# An antibody Fv against a Citrobacter type III secretion system chaperone

The target, a type III secretion system chaperone from Citrobacter: MKYINSINMLLSDLGKYIDCKDLTLNNNGSTFVFLSDMLFSFILSDEDENYQRELICIIHIAPLPKRNDEISRNLLIQLLQGNHAWSNTGGGILGFDDQTGFICLSLRLNPLQQTTEIFSAKIARLYQIASEYKSRLAVENSTAVTHY

The starting Fv, numbered sequentially along each chain: VH: DVQLQESGPSLVKPSQTLSLTCSVTGDSIPRGDLSWIRKFPGNRLEYMGYVLFGVLIYYNPSLKSRISITRDTSKNQYYLDLNSVTTEDTATYYCANYLGEYWGQGTLVTVSA VL: DIVLTQSPATLSVTPGNSVSLSCRASQSVWSSLHWYQQKSHESPRLLIKAASILLSGIPSRFSGSGSGTDFTLSINSVETEDFGMYFCQQSNNDPYTFGGGTKLEIK

Backbone model:
């Protein structure tokens, strides 16, 4: 109850900046919004052994490009370099979501320790970083779509 | 449809603060993402800074601590303050959304004694 | 800061001919390179984002290519309304920077 209320306050305030009315958790403890063609997911974690819960923020950046041995290897190295000591992830983690086939940037945070301003600034930073990685991953899926 | 318009003084004396307003009319800027850019005589463009989601602010280090970008969400306005101006700050000042899709008309500001 | 070097500084062309404008970055900006047009007494106009994505409402004679450090804006069959300044801009690293511009003028 207190986690849900705190998260919904944070999400409601974020919604003002991203023109998304009714940004609140659904019955399963999750919600999503599209920003600049990237899916942003917000998920209330399960309770841990200390009865603590986290908010998981996931940005789905772009699908993994079709395989080209040299390009794919360089891309994966760049993603790993970004993760190294959190040097270019804004405190988050780059990863691959096997269910969607997307490269993602995710962040875990304690919703009870966030002000609405701090939370929205963290999401804005993740958005900025995700957009940079999206530019690096650009265009490969457009050649995979056969129009004819 | 989003429309941006810069307003403020066209003449500022050296050492004073240059203050400009960007007014947003029509639709709101997506995510409140706004940038300030200036064009010097001689066609050199400089990215001064931006605000994302109305809360994440970045300033170009070339402007050091002289620059301030703020907003008033109730008036749908964004503000640029540049302190301690010199004649080298003479430029046309633009506001634009962060992605560069919508630009104001620009306002020429001359810094002269 | 990432320096963007545009060449040539001035390009004279007869309408109907095609041209290519170059932008070279001092270090990789990946695909975070954007092209603007600015005509006299007008605001900049975004033509191409992310190296190759043409904005809605921009004529299809404009195209962009490149990644990393070397980028090209191409205009097939230049029209009289295309004359003016062209700037590249990178958004890979803060501070974001612009190139020095290429002036496209009538021959």
């Amino acid at each position: 109850m207190k986690y849900i209320n705190s998260i919904n306050m944070l999400l409601s305030d974020l919604g003002k900046y991203i023109d998304c009315k009714d940004l609140t958790l659904n019955n399963n403890g999750s919600t999503f919004v599209f920003l600049s063609d990237m899916l942003f997911s917000f998920i209330l974690s399960d309770e841990d052994e200390n009865y603590q819960r986290e908010l998981i923020c996931i940005i789905h950046i772009a699908p993994l490009p079709k395989r080209n041995d040299e390009i794919s290897r360089n891309l994966l190295i760049q993603l790993l370099q970004g993760n190294h000591a959190w040097s270019n992830t804004g405190g988050g983690i780059l990863g691959f979501d096997d269910q969607t086939g997307f490269i993602c940037l995710s962040l875990r945070l304690n919703p009870l320790q966030q002000t609405t301003e701090i939370f929205s600034a963290k999401i804005a930073r993740l958005y900025q970083i995700a957009s940079e990685y999206k530019s690096r991953l650009a265009v490969e899926n457009s050649t995979a779509v056969t129009h004819y | 449809d989003v429309q941006l318009q810069e307003s403020g003084p066209s003449l500022v004396k050296p050492s004073q603060t240059l203050s400009l307003t960007c007014s947003v009319t029509g639709d709101s800027i997506p995510r409140g993402d706004l940038s300030w850019i200036r064009k010097f005589p001689g066609n050199r463009l400089e990215y001064m800074g931006y605000v994302l989601f109305g809360v994440l602010i970045y300033y170009n280090p070339s402007l050091k601590s002289r620059i301030s970008i703020t907003r008033d969400t109730s008036k749908n306005q964004y503000y640029l303050d540049l302190n301690s101006v010199t004649t080298e700050d003479t430029a046309t000042y633009y506001c634009a959304n962060y992605l560069g899709e919508y630009w104001g008309q620009g306002t020429l500001v001359t810094v002269s004694a | 800061d990432i320096v963007l070097t545009q060449s040539p500084a001035t390009l004279s062309v007869t309408p109907g001919n095609s041209v290519s404008l170059s932008c070279r970055a001092s270090q990789s900006v990946w695909s975070s390179l954007h092209w603007y047009q600015q005509k006299s007494h007008e605001s900049p106009r975004l033509l191409i984002k992310a190296a190759s994505i043409l904005l809605s409402g921009i004529p299809s004679r404009f195209s962009g290519s490149g990644s990393g450090t070397d980028f090209t804006l191409s205009i097939n069959s230049v029209e009289t309304e295309d004359f003016g300044m062209y700037f590249c801009q990178q958004s890979n690293n803060d501070p974001y920077t612009f190139g020095g511009g290429t002036k496209l003028e009538i021959k």

The structures and effects described here came from prediction, and real binding may differ.

## The heavy-chain loops

Let's begin in CDR-H2 with heavy-chain F53M, which was predicted to destabilize the complex severely. In the parent, meaning the best design so far, F53 lay against target L14, I18, I123, A124 and Y127, a hydrophobic patch formed by helices. With methionine, the binder could not be placed reliably. Methionine is hydrophobic too, so the patch probably needed the breadth and rigidity of a ring. The parent stayed.

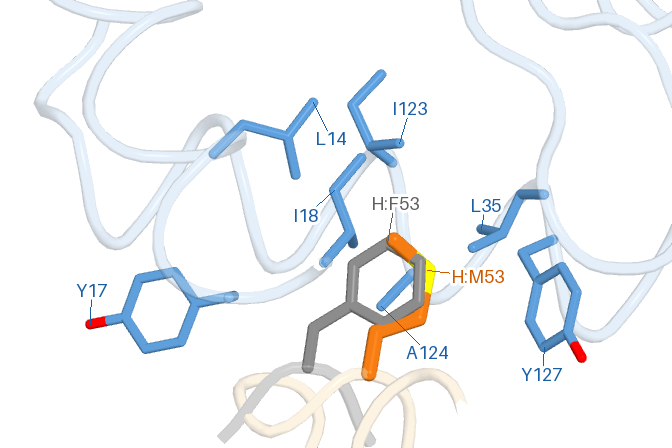
Heavy-chain F53M near target L14, I18, I123, A124 and Y127, with the old side chain gray, the new one orange and target residues blue. These views use one predicted model apiece and draw its polar contacts as dashes; the discussion ignores those that don't recur across predictions.

With heavy-chain L56Y and light-chain S52Y present together, the binder's predicted hold tightened. Heavy-chain L56 had rested on target A124 and R125, and the tyrosine met A121 and R125. Light-chain S52, in CDR-L2, had only grazed target V139, and its replacement found no lasting contact at this stage. An aromatic face can sit well along an arginine, but we cannot credit either mutation separately. Both entered the parent.

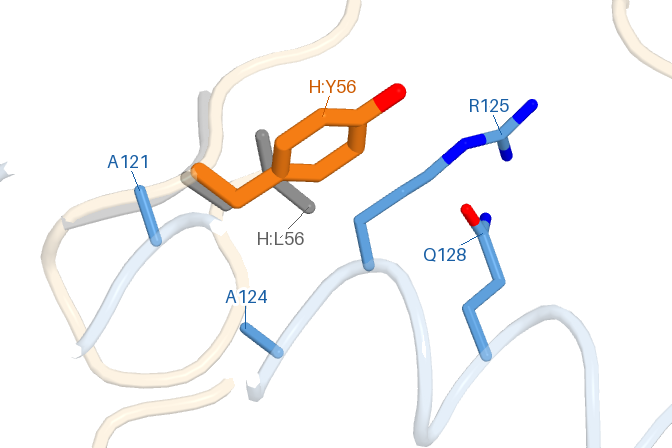
Heavy-chain L56Y with target A121, A124, R125 and Q128.

When the binder took on heavy-chain F53D, its modelled engagement was badly impaired. The phenylalanine's hydrophobic contacts gave way to an uncertain placement. Aspartate is short and charged, and burying it there would presumably cost hydration with little in return. F53 was kept.

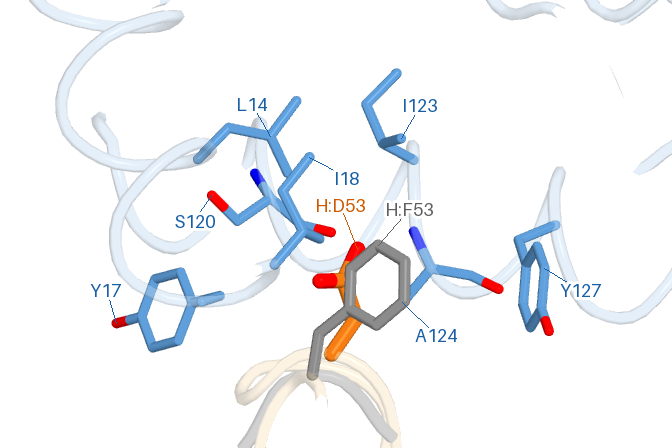
Heavy-chain F53D, laid onto the parent's pose, with target L14, I18, I123, A124 and Y127.

Heavy-chain Y50T, also in CDR-H2, greatly destabilized the predicted complex. Y50 had both leaned on target Q128 and hydrogen-bonded to it, whereas the variant had no dependable binding pose. Threonine retains a hydroxyl, but probably could not reach as far. The tyrosine stayed.

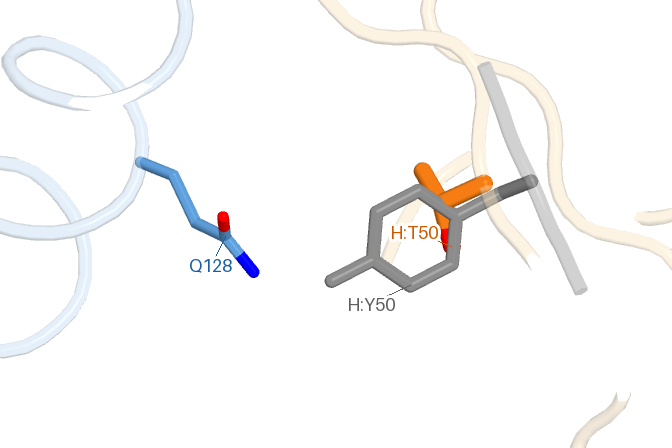
Heavy-chain Y50T with target Q128.

With heavy-chain R31N in CDR-H1, the hold was expected to loosen. In this parent, R31 lay against target I18 and Y127, and with asparagine the binder's position became uncertain. Arginine's long carbon stem may have provided packing that a short amide could not. The mutation was dropped.

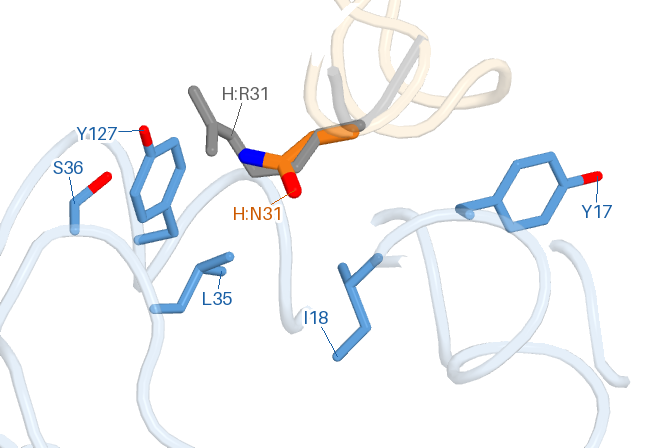
Heavy-chain R31N with target Y17, I18, L35, S36 and Y127.

## The light-chain loops and the CDR-H1 edge

Now to CDR-L3, where light-chain S91N enhanced the predicted engagement. Serine had just brushed target E132, and asparagine brushed both E132 and S135. Elsewhere, heavy-chain L52 picked up target A124, heavy-chain F53 reached L35 and light-chain W30 reached N74, while heavy-chain Y56 lost A121. The local change was faint, so the benefit may have come from a small resettling of the whole interface. N91 was carried forward.

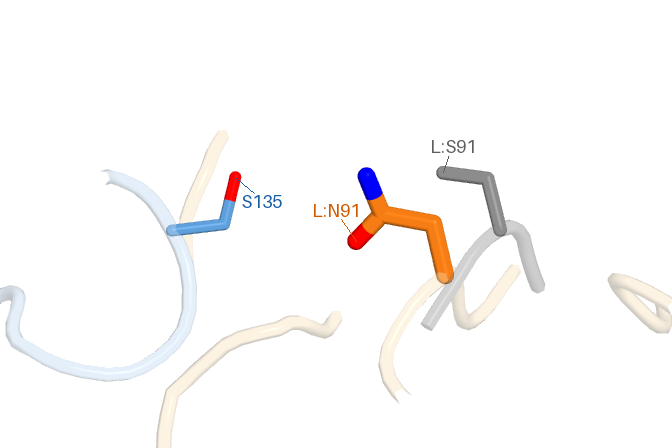
Light-chain S91N with target S135.

Light-chain D94R, in the same loop, stabilized the modelled complex. Notice the charges: D94 had sat close to target E132, one acid beside another. The arginine instead lay against target Q128. Relief of that repulsion, together with the new contact, was the likely explanation, and this variant became the parent.

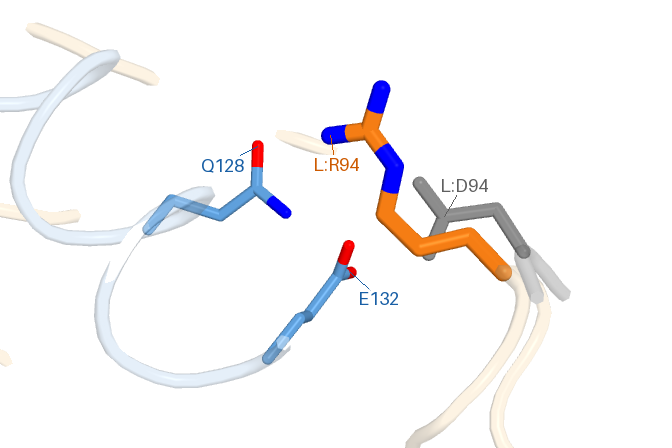
Light-chain D94R with target Q128 and E132.

Once light-chain A50I was present in CDR-L2, the predicted hold loosened sharply. Alanine had sat snugly against target S135, yet the larger isoleucine hardly met it. Light-chain S32 also lost S135, and light-chain S31 lost its packing and hydrogen bond with target A138. Heavy-chain gains at target Q128, E117 and A121 did not compensate. The branched side chain probably propped the light chain away from the surface, and A50 stayed.

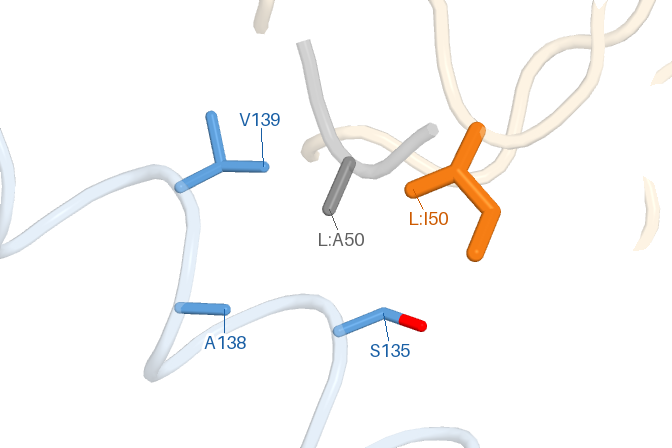
Light-chain A50I with target S135, A138 and V139.

When the binder took on heavy-chain R31Y with light-chain R94F, its expected engagement was severely impaired. In this parent, heavy-chain R31 touched target L35 and hydrogen-bonded to S36, while light-chain R94 rested on Q128. The variant could not be positioned with confidence. Two flexible, charged side chains had become rigid rings, and either or both could have been responsible. Neither was kept.

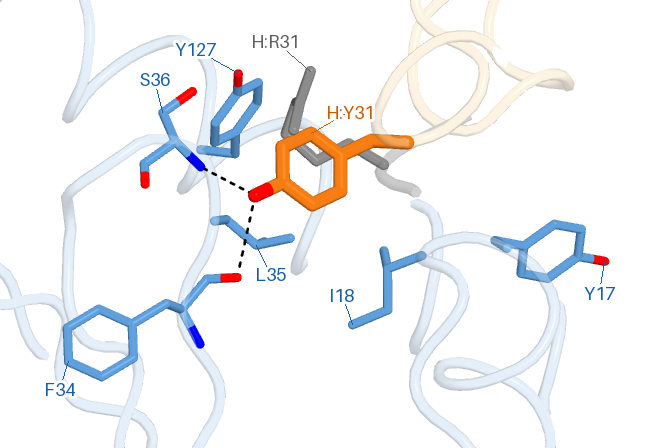
Heavy-chain R31Y with target I18, L35, S36 and Y127.

Light-chain S32A, in CDR-L1, was predicted to stabilize the complex. Serine had contacted target S135 and hydrogen-bonded to the backbone of R136. Alanine gave up that bond but nestled against both residues, and light-chain N91 gained a hydrogen bond to S135. Removing the hydroxyl may have let these neighbours fit together better, so a lost hydrogen bond need not mean a net loss. A32 joined the parent.

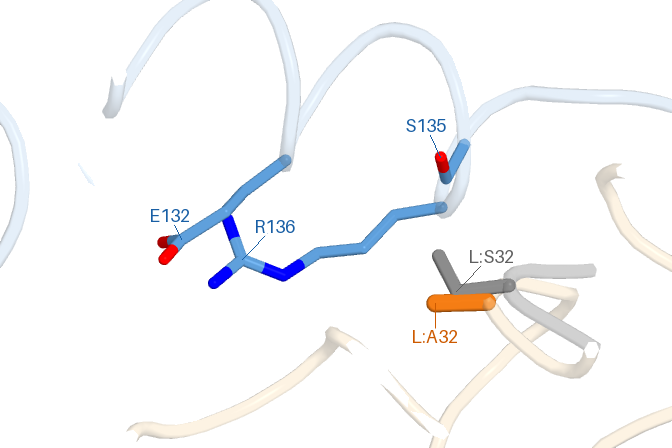
Light-chain S32A with target E132, S135 and R136.

## Around target Y127

With heavy-chain D33T and Y98H together, the predicted hold remained about the same. In CDR-H1, D33 had hydrogen-bonded to target Y127, and threonine simply packed against it. In CDR-H3, Y98 had covered target Y127 and Q128, and histidine kept only Y127. Light-chain R94 lost its hydrogen bond to Q128, but heavy-chain Y50 gained one, and both Y50 and heavy-chain Y56 settled against that residue. These exchanges apparently balanced out, and the parent was retained.

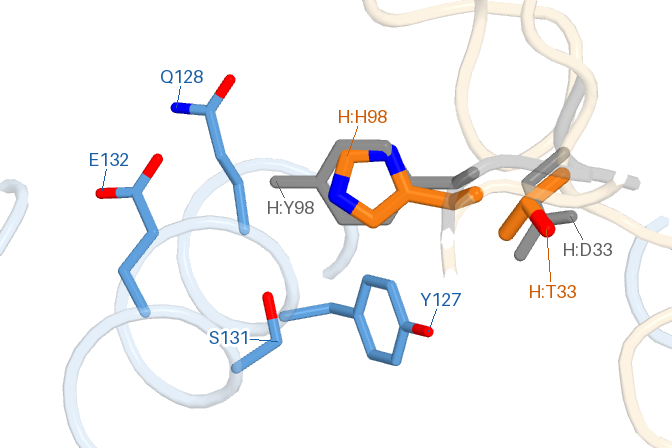
Heavy-chain Y98H and D33T with target Y127, Q128, S131 and E132.

When the binder took on heavy-chain Y98T alone, its modelled engagement was greatly impaired. Threonine held neither of the tyrosine's partners, target Y127 and Q128. Light-chain A50 also lost target S135, and light-chain R94 lost its hydrogen bond to Q128. Compare histidine, which had still reached Y127: the position seemed to need a ring, although histidine was only seen alongside D33T. Y98 stayed.

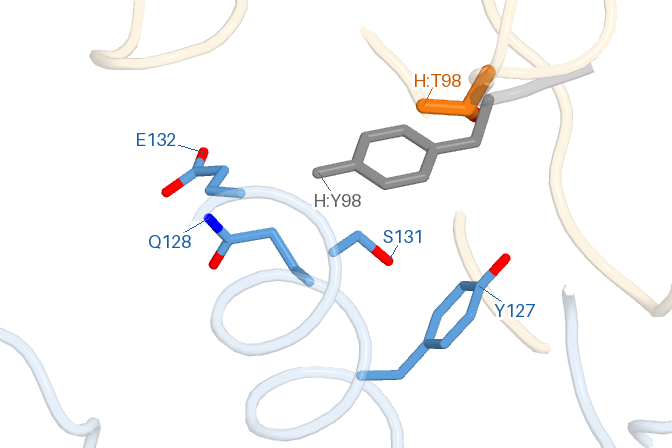
Heavy-chain Y98T with target Y127, Q128, S131 and E132.

## CDR-H1 and CDR-L1

Heavy-chain G32N left the predicted stability of the complex essentially unchanged. Glycine had made a backbone-to-backbone hydrogen bond with target Y17. Asparagine leaned on target I18 instead, while heavy-chain R31 lost L35. This looked like an even trade, and it was not adopted.

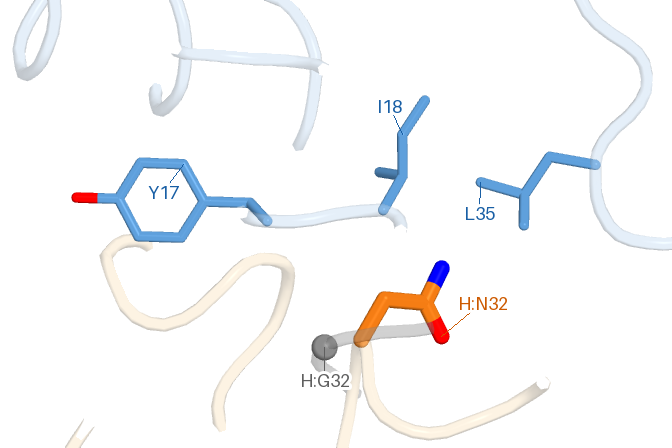
Heavy-chain G32N with target Y17, I18 and L35.

With light-chain V29I, the hold was expected to stay much as it was. Neither valine nor isoleucine at this CDR-L1 position kept contact with the target, so the extra carbon presumably had little to offer. The parent was unchanged.

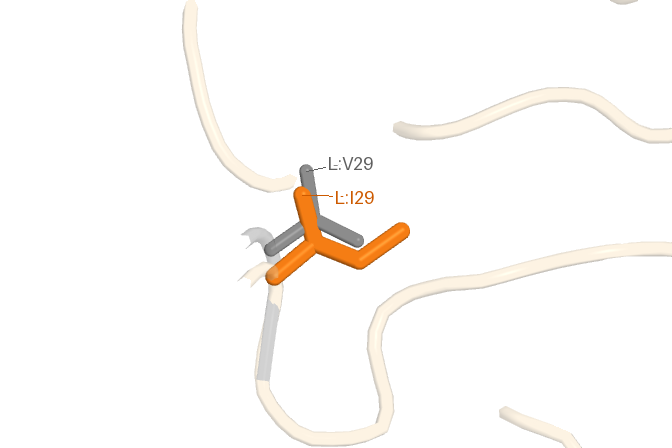
Light-chain V29I, with no target residue close enough to be drawn.

## The interface as a whole

The best design combined heavy-chain L56Y with light-chain S32A, S52Y, S91N and D94R. It was predicted to bind far better than the starting Fv, with a confidently modelled interface.

Its sequence was: VH: DVQLQESGPSLVKPSQTLSLTCSVTGDSIPRGDLSWIRKFPGNRLEYMGYVLFGVYIYYNPSLKSRISITRDTSKNQYYLDLNSVTTEDTATYYCANYLGEYWGQGTLVTVSA VL: DIVLTQSPATLSVTPGNSVSLSCRASQSVWSALHWYQQKSHESPRLLIKAAYILLSGIPSRFSGSGSGTDFTLSINSVETEDFGMYFCQQNNNRPYTFGGGTKLEIK

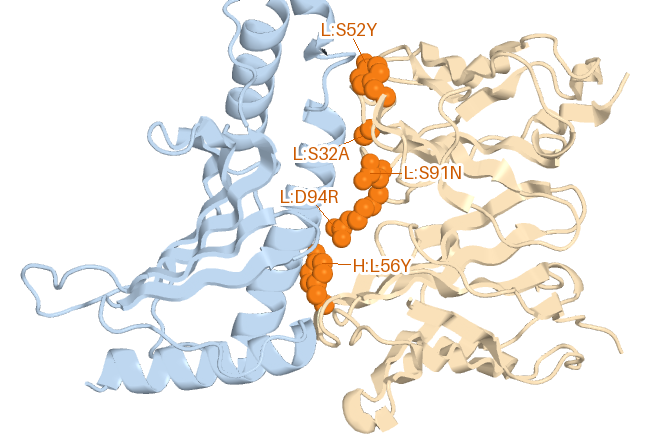
The whole final complex, with the target pale blue, the binder pale orange and side chains that differ from the start as orange spheres.

So what did this target want? The predictions favored aromatic rings on the heavy chain: F53 in the hydrophobic patch around target L14, I18 and I123, Y98 on Y127 and Q128, and Y50, whose contact with Q128 came and went. Heavy-chain V55 and Y56 extended the packing along the target helix, and arginine was preferred at heavy-chain 31.

On the light chain, they favored small alanines at 32 and 50 against target S135, with N91 hydrogen-bonding to it, and arginine over aspartate at 94, near Q128 and E132. Light-chain W30 and N92 held target R136, Y96 held E132, and Y52 ultimately lay along A138 to E140, though none of these was tested alone.

The predictions argued against giving up those heavy-chain rings, putting charge into the hydrophobic patch, adding bulk at light-chain 50, or placing an acid beside target E132.